Antibody replacements against the UPF0235 protein DDZ37_03685

The target is DDZ37_03685, a UPF0235 protein from Spirochaetota. The site spans several helices and their neighboring strands and loops, and the binder is an antibody Fv.

Target sequence: MKRSSSQCWVERGTAIVRDDLDAKLRYLGPALRQEKEGTVLAVTVLPHASQNVVAGFRNGRLLVKVSTAPEKGKANEAVLELVAEFLGIAPSALRLLRGQTSRNKFILLQRIG

Starting binder: VH: QVQLQQSGSEMARPGASVKLPCKASGDTNTIVDIHWVKQRHGHGPEWIGNILPSTGSTNYAEKFKNKVTLTVDRSSRTVYMHLSRLTSEDSAVYYCTRENIVIGLVYWGQGTSLTVSS VL: DILMTQTPLSLPVSLGDQASISCRSSQNLLSRYGTNYLEWYLQRPGQSPKLLIYKASNRASGVPDRFSGSGSGTDFTLKISRVEAEDLGIYYCFQTRTRPLTFGGGTKLEIK

A model of the two together, with the target as the first chain:
């Protein structure tokens, strides 16, 4: 039974419920921005990692490591998938608002409901 | 209570274009995705894509990228699906549906039956 | 694209029977955070699809407890403990882990 010290706020095998989403959003607080489009998550991406992982915070941004090759579109998709899975929501519910070609990305969070 | 109003039937000729409405009424929320689903008679449904009405941002299944364009008219609270270069393979029922991002596709329109024939 | 394979294609039953419907995905739907991105829908004759089960095992609001979802990863099952007339129609599984989102081909639950 293994844990990554850098990754998981969710118990192994435990499904995300609504109350857990609220807790996850509070955890993301340092990286959340309020913009006219809605709530935006500021992310810094490190490619070429050994695995996809949410790795804490750096400079008020969520640090995300991905294993995907530097092909731009696939790296962006991997980041959205990883953040959505961390939140327990469908990846299609997230939008990349800015930073399509930058390691510094901004993800629009859709409202629940 | 959320309701999604679609036209019941649409007819078109091969080669034409059509614009299918999906009008939200009741408790409307423009910061929630609207998805579109195609269902040919006798076939399983296919996910076409979605649009976030507040920003106009879209995602499409690759199969539909050159066939479908999703747009929003915020003043009328209507999402439109535009289908171009129609063929008989486009004859189907088209659903719009509004998601709850925790639960899934909760609110469904009644569907628009599109018939493409010469 | 993730292929969703349902069995059986047709499931004839008598009212009151137990029914079991299988869905298999070509890729893992279980996230590292413990979420299975698998939903079940019922489409009754002449109606829009209706969400029954989300995240593999959670019943949507208003869905009777005779419906249960189980499974994880690539193998999922929907069970109906005692089939009622309103349960007849076509059942679809649906994955939301990876774009494009994909449905299974359907299982028609019908009277013998």
């Amino acid at each position: 039974m293994k844990r990554s010290s850098s990754q998981c706020w969710v118990e192994r095998g435990t499904a995300i419920v609504r109350d857990d989403l609220d807790a996850k959003l509070r955890y993301l607080g340092p990286a959340l921005r309020q913009e006219k489009e809605g709530t935006v998550l500021a992310v810094t991406v490190l490619p070429h990692a050994s695995q996809n992982v949410v790795a804490g915070f750096r400079n008020g941004r969520l640090l995300v490591k991905v294993s995907t090759a530097p092909e731009k579109g696939k790296a962006n998709e991997a980041v959205l998938e990883l953040v959505a899975e961390f939140l327990g929501i469908a990846p299609s519910a997230l939008r990349l608002l800015r930073g399509q070609t930058s390691r510094n990305k901004f993800i629009l969070l859709q409202r629940i409901g | 209570q959320v309701q999604l109003q679609q036209s019941g039937s649409e007819m078109a000729r091969p080669g034409a274009s059509v614009k299918l409405p999906c009008k939200a009424s009741g408790d409307t929320n423009t910061i929630v995705d609207i998805h579109w689903v195609k269902q040919r008679h006798g076939h399983g449904p296919e996910w076409i894509g979605n649009i976030l009405p507040s920003t106009g941002s879209t995602n499409y299944a690759e199969k539909f990228k050159n066939k479908v364009t999703l747009t929003v008219d915020r003043s009328s609270r209507t999402v439109y699906m535009h289908l171009s270069r129609l063929t008989s393979e486009d004859s189907a029922v088209y659903y719009c549906t509004r998601e709850n991002i925790v639960i899934g596709l909760v609110y469904w329109g009644q569907g628009t039956s599109l018939t493409v024939s010469s | 694209d993730i292929l969703m394979t349902q069995t059986p294609l047709s499931l004839p039953v008598s009212l009151g029977d137990q029914a079991s419907i299988s869905c298999r995905s070509s890729q893992n739907l279980l996230s590292r955070y413990g979420t299975n991105y698998l939903e079940w829908y019922l489409q009754r004759p002449g109606q829009s699809p209706k969400l029954l089960i989300y995240k593999a095992s959670n019943r949507a609001s208003g869905v009777p407890d005779r419906f249960s979802g189980s499974g994880s990863g690539t193998d999922f099952t929907l069970k109906i403990s005692r089939v009622e007339a309103e349960d007849l129609g076509i059942y679809y599984c649906f994955q939301t882990r990876t774009r494009p989102l994909t449905f299974g081909g359907g299982t028609k639950l019908e009277i013998k």

H: and L: mark the binder's heavy and light chains, each numbered sequentially rather than by an antibody scheme; unprefixed residues are the target's. All structures here are modeled, so every binding effect is a prediction, not a measurement. Each design is built on and compared with the incumbent, the best so far.

1. What does L:Y37F + L:P100R + L:L101P do to the starting binder? Predicted affinity rises, and this design becomes the incumbent. In CDR-L1, L:F37 still packs against G88 and I89 but gives up the tyrosine's hydrogen bond to the I89 backbone and its contacts with E85 and A90. The CDR-L3 replacements hardly engage the target. Elsewhere, H:V102 and L:Y54 meet V17 and H:N50 bonds to the S92 backbone, while backbone bonds at R111 and G113 disappear. The interface appears to resettle, with no single replacement clearly responsible.

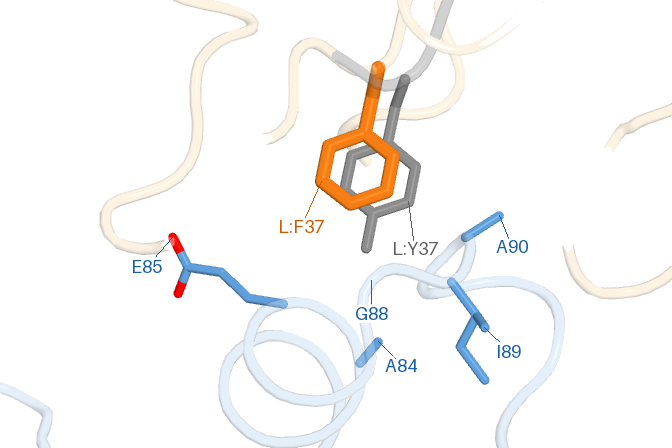
L:Y37F beside E85, G88, I89 and A90, with the old side chain gray, the new one orange and target residues blue. In every panel, a dashed line is a polar contact in that particular model; only those that persist from model to model count as bonds in the text.

2. How does L:Y33D + L:R97Y fare? Predicted affinity falls sharply, and the binder cannot be placed reliably. In the incumbent, L:Y33 lies against E85 and F86, and L:R97 forms a salt bridge with E85. Removing a ring and a positive charge while adding an acid near E85 plausibly explains the loss.

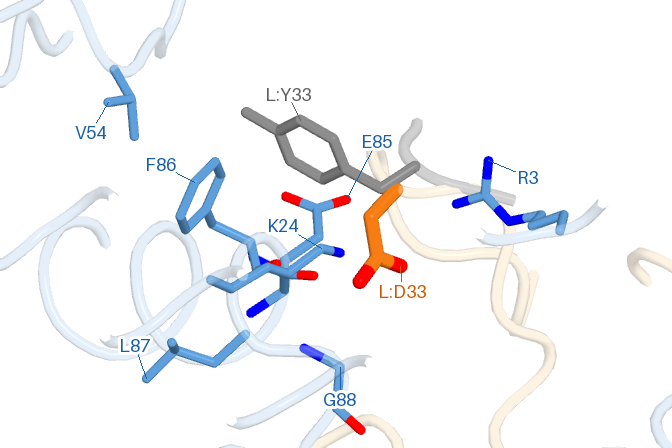
L:Y33D, overlaid on the earlier design's pose, near K24, E85 and F86.

3. What follows from H:V102I + L:T96Q? Predicted affinity is essentially unchanged, so the incumbent stays. The larger H:I102 in CDR-H3 reaches L21 as well as V17, and L:Q96 settles against A90. H:N59 gains a bond to the S92 backbone, but L:Y54 leaves V17, so gains and losses may cancel.

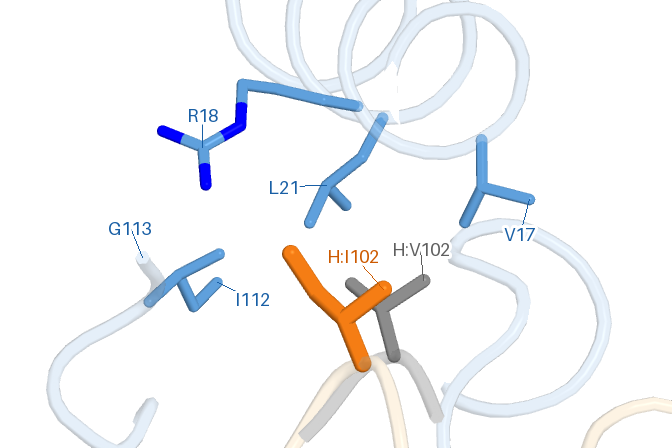
H:V102I near V17, R18 and L21.

4. Where does H:S57P + L:S31I + L:G34V stand? It is a much poorer predicted binder, with no dependable pose. H:S57 in CDR-H2 hydrogen-bonds to R95 through both backbone and side chain, and proline has neither an amide hydrogen nor a hydroxyl to offer. That is a likely cost, though added bulk at L:S31, beside E85, or lost flexibility at the noncontacting L:G34 could also matter.

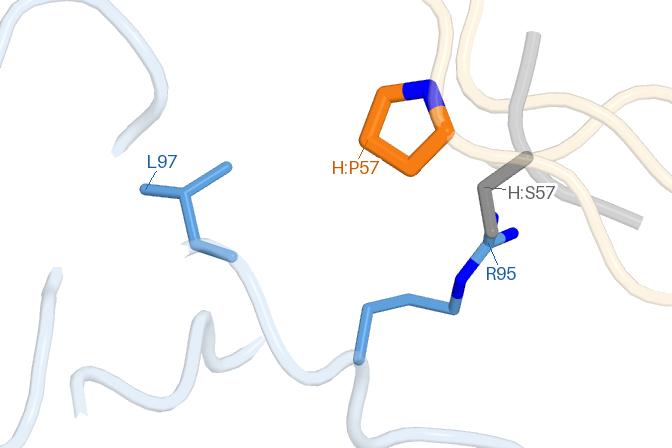
H:S57P beside R95 and L97.

5. What is the effect of L:G34E + L:K55Y? The predicted effect is negative. L:Y55 in CDR-L2 keeps the lysine's hydrogen bond to the G88 backbone and adds packing on V17, H:N59 bonds to the S92 backbone, and L:E34 has no lasting contact. These contacts do not account for the decline.

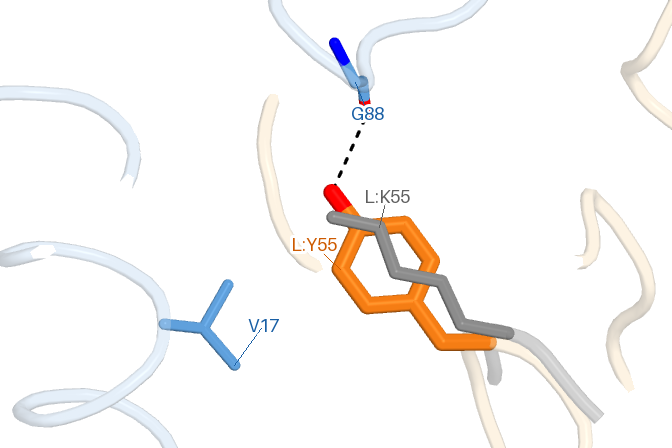
L:K55Y with V17 and G88.

6. How does H:I101Q + L:S31R + L:T98S compare? It comes out far behind in the prediction. L:R31 gains salt bridges with E81 and E85, while L:S98 loses only glancing contacts. In CDR-H3, H:Q101 bonds to the Q110 backbone but lets go of I89. The V17 contacts and the H:N50 bond to S92 also vanish. The new polar links apparently cannot make up for lost nonpolar packing.

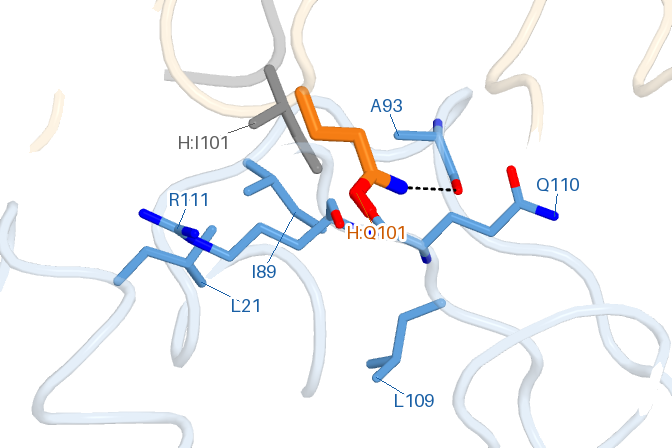
H:I101Q among I89, A93 and Q110.

7. What happens with H:N29F + H:I103L? Predicted affinity holds about level, and neither replacement is kept. H:N29 only grazes R111, and the phenylalanine finds no steady partner. H:L103 loses the isoleucine's contact with T14, and H:V102 leaves V17, suggesting that these contacts are dispensable here.

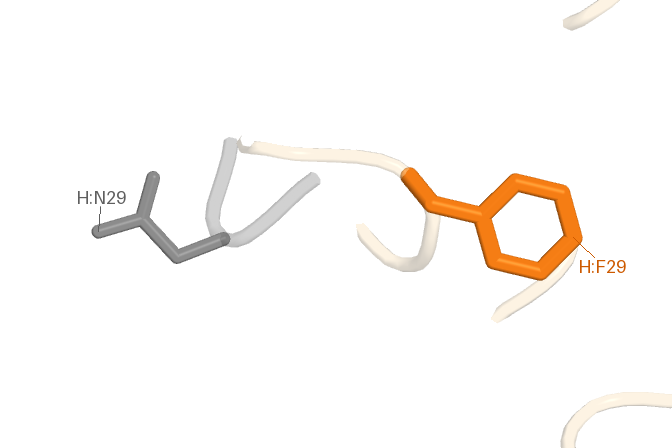
H:N29F, with the old binder overlaid on the new pose and no target residue close enough to draw.

8. What does H:D33W + H:S57Q bring? Predicted affinity is far lower, and no trustworthy pose emerges. H:D33 in CDR-H1 pairs with R95 and hydrogen-bonds to Q110, while H:S57 also holds R95. Larger side chains at both positions, one erasing a negative charge, probably disrupt this tight polar cluster.

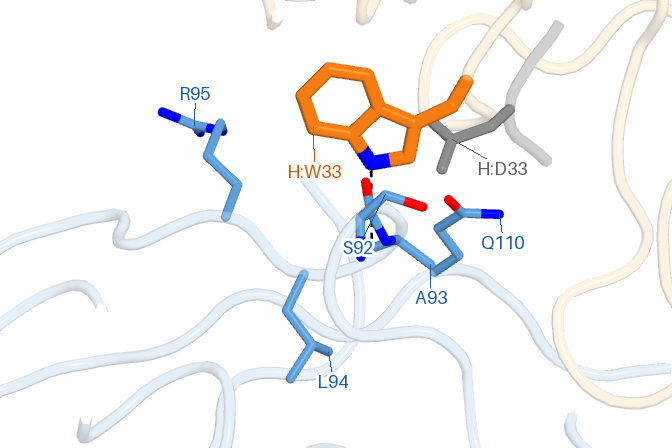
H:D33W near S92, R95 and Q110.

9. How does H:T30N + L:R99L turn out? It is a better predicted binder and takes over as incumbent. In CDR-L3, L:R99 pairs with E77 and bonds to the P91 and L94 backbones. Leucine instead packs against E77, L80 and P91, and its backbone bonds to E81. Neighboring L:R100 takes up the E77 salt bridge, and L:F37 meets E85. Heavy position 30 has no steady contact either way, so the likelier source of the gain is added nonpolar packing with charge pairing preserved.

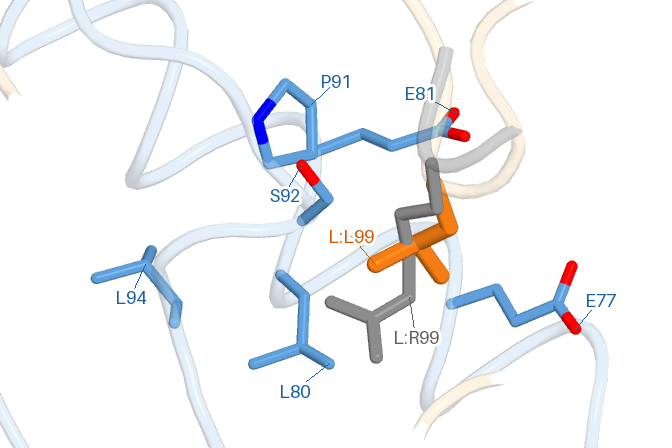
L:R99L among E77, L80, E81 and P91.

10. What comes of H:N50D + L:Y54F? This design comes out ahead in the prediction and is the new incumbent. In CDR-H2, H:D50 exchanges hydrogen bonds to R95 and the S92 backbone for a salt bridge with R95. Framework residue L:F54, lacking the hydroxyl, packs on T14 and V17, which tyrosine only brushes. H:E99 gains a bond to S92, while H:D33 loses one to Q110 and H:I101 leaves I89. Charge pairing and closer packing may each contribute.

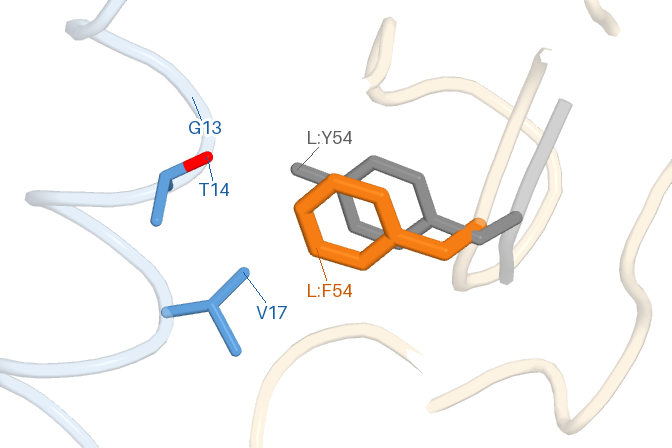
L:Y54F beside G13, T14 and V17.

11. What does H:N100D + L:Y33N + L:R100Y change? The predicted effect is strongly negative. H:D100 gains a salt bridge with R18, but L:N33 trades packing on E85 and F86 for a hydrogen bond to K24. L:Y100 packs and hydrogen-bonds at E77 without the arginine's charge, and H:L52 slips off Q110. As in design 2, losing the L:Y33 ring is a plausible cause, though never tested alone.

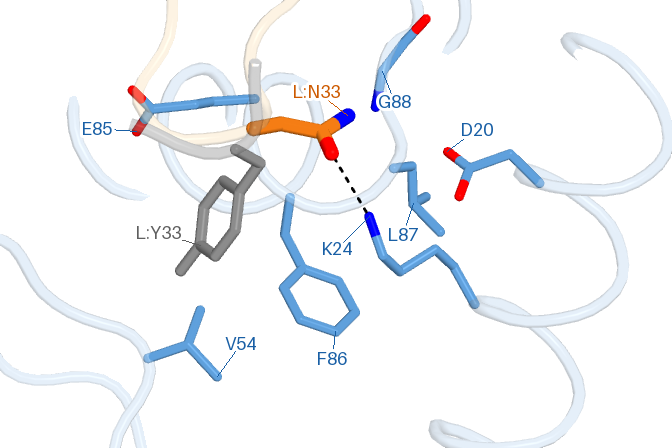
L:Y33N near K24, E85 and F86.

12. How does H:E99D + H:I101W perform? Predicted affinity falls. The shorter H:D99 retains the bond to S92. H:W101 keeps A93 and I112, adds Q110 and R111, and bonds backbone to backbone with A90. The broader contact leaves this result unexplained, although both designs that replace H:I101 do worse.

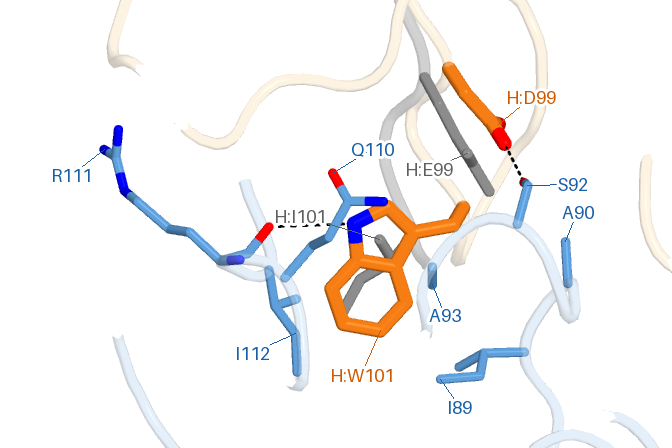
H:I101W + H:E99D among A90, S92, A93, Q110 and I112.

13. What results from H:D50E + H:L52I? Predicted affinity is lower. H:E50 still pairs with R95 and now presses on S92, while H:I52 touches R95 and Q110 as leucine does. However, the hydrogen bonds from the H:D33 backbone to Q110 and from H:E99 to S92 are lost. The longer acid or the altered branching may disturb these neighbors.

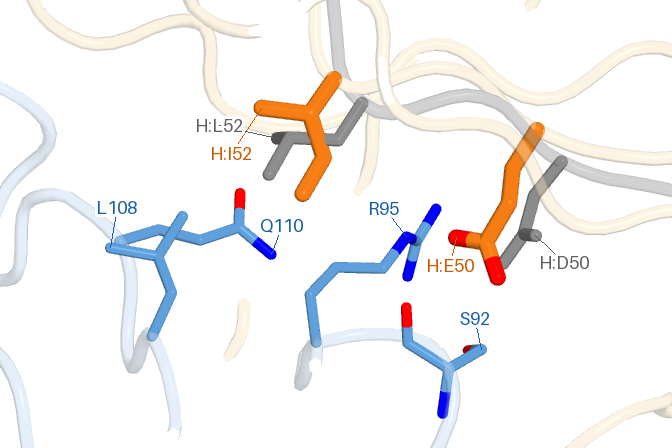
H:L52I + H:D50E near S92, R95 and Q110.

14. Where does H:L52F + H:V102I land? It draws roughly even in the prediction, leaving the incumbent in place. H:F52 extends beyond R95 and Q110 to A93, L94 and L108. H:I102 keeps V17 and R18 and swaps I112 for L21. These positions seem to tolerate larger hydrophobic groups without rewarding them.

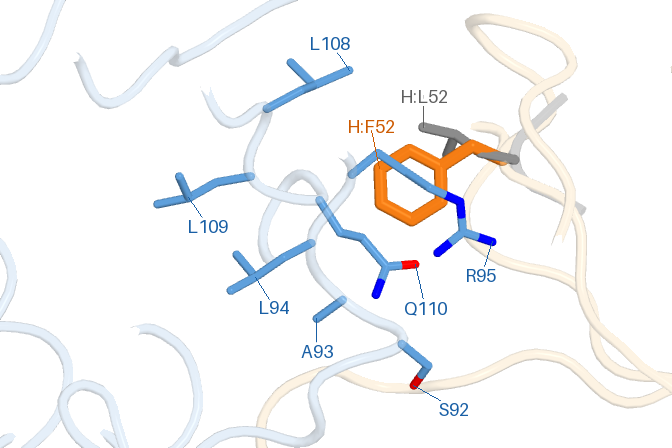
H:L52F among A93, L94, R95, L108 and Q110.

The best overall is design 10, carrying H:T30N + H:N50D + L:Y37F + L:Y54F + L:R99L + L:P100R + L:L101P. Its predicted affinity is far higher than the starting binder's, and its interface is confidently modeled.

Final binder: VH: QVQLQQSGSEMARPGASVKLPCKASGDTNNIVDIHWVKQRHGHGPEWIGDILPSTGSTNYAEKFKNKVTLTVDRSSRTVYMHLSRLTSEDSAVYYCTRENIVIGLVYWGQGTSLTVSS VL: DILMTQTPLSLPVSLGDQASISCRSSQNLLSRYGTNFLEWYLQRPGQSPKLLIFKASNRASGVPDRFSGSGSGTDFTLKISRVEAEDLGIYYCFQTRTLRPTFGGGTKLEIK

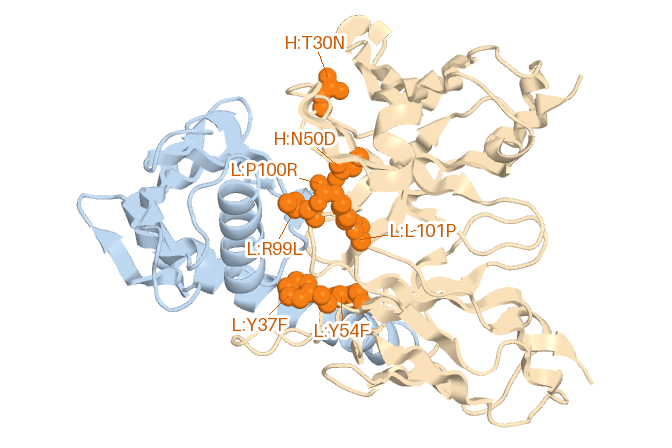
The final complex, with the target pale blue, the binder pale orange and side chains that differ from the start as orange spheres.

Because replacements come in groups, preferences at single positions are inferences. Around R95 and Q110, the predictions favor short acids at H:D33 and H:D50, a small hydroxyl at H:S57 and a hydrophobic residue at heavy position 52. On the acidic helix they favor arginines, L:R32 and L:R97 for E85 and L:R100 for E77, with L:L99 against L80 and P91. Aromatic rings suit L:Y33 at F86, L:F37 at G88 and I89, and L:F54 at T14 and V17, while aliphatic H:I101 and H:V102 cover A93, I112 and V17.

The predictions argue against crowding the R95 cluster, shrinking L:Y33 to a small polar residue, removing the arginines at L:R97 and L:R100, or making H:I101 polar or bulky. They also caution against adding contacts for their own sake, since several designs gain a salt bridge or wider packing without any rise in predicted affinity.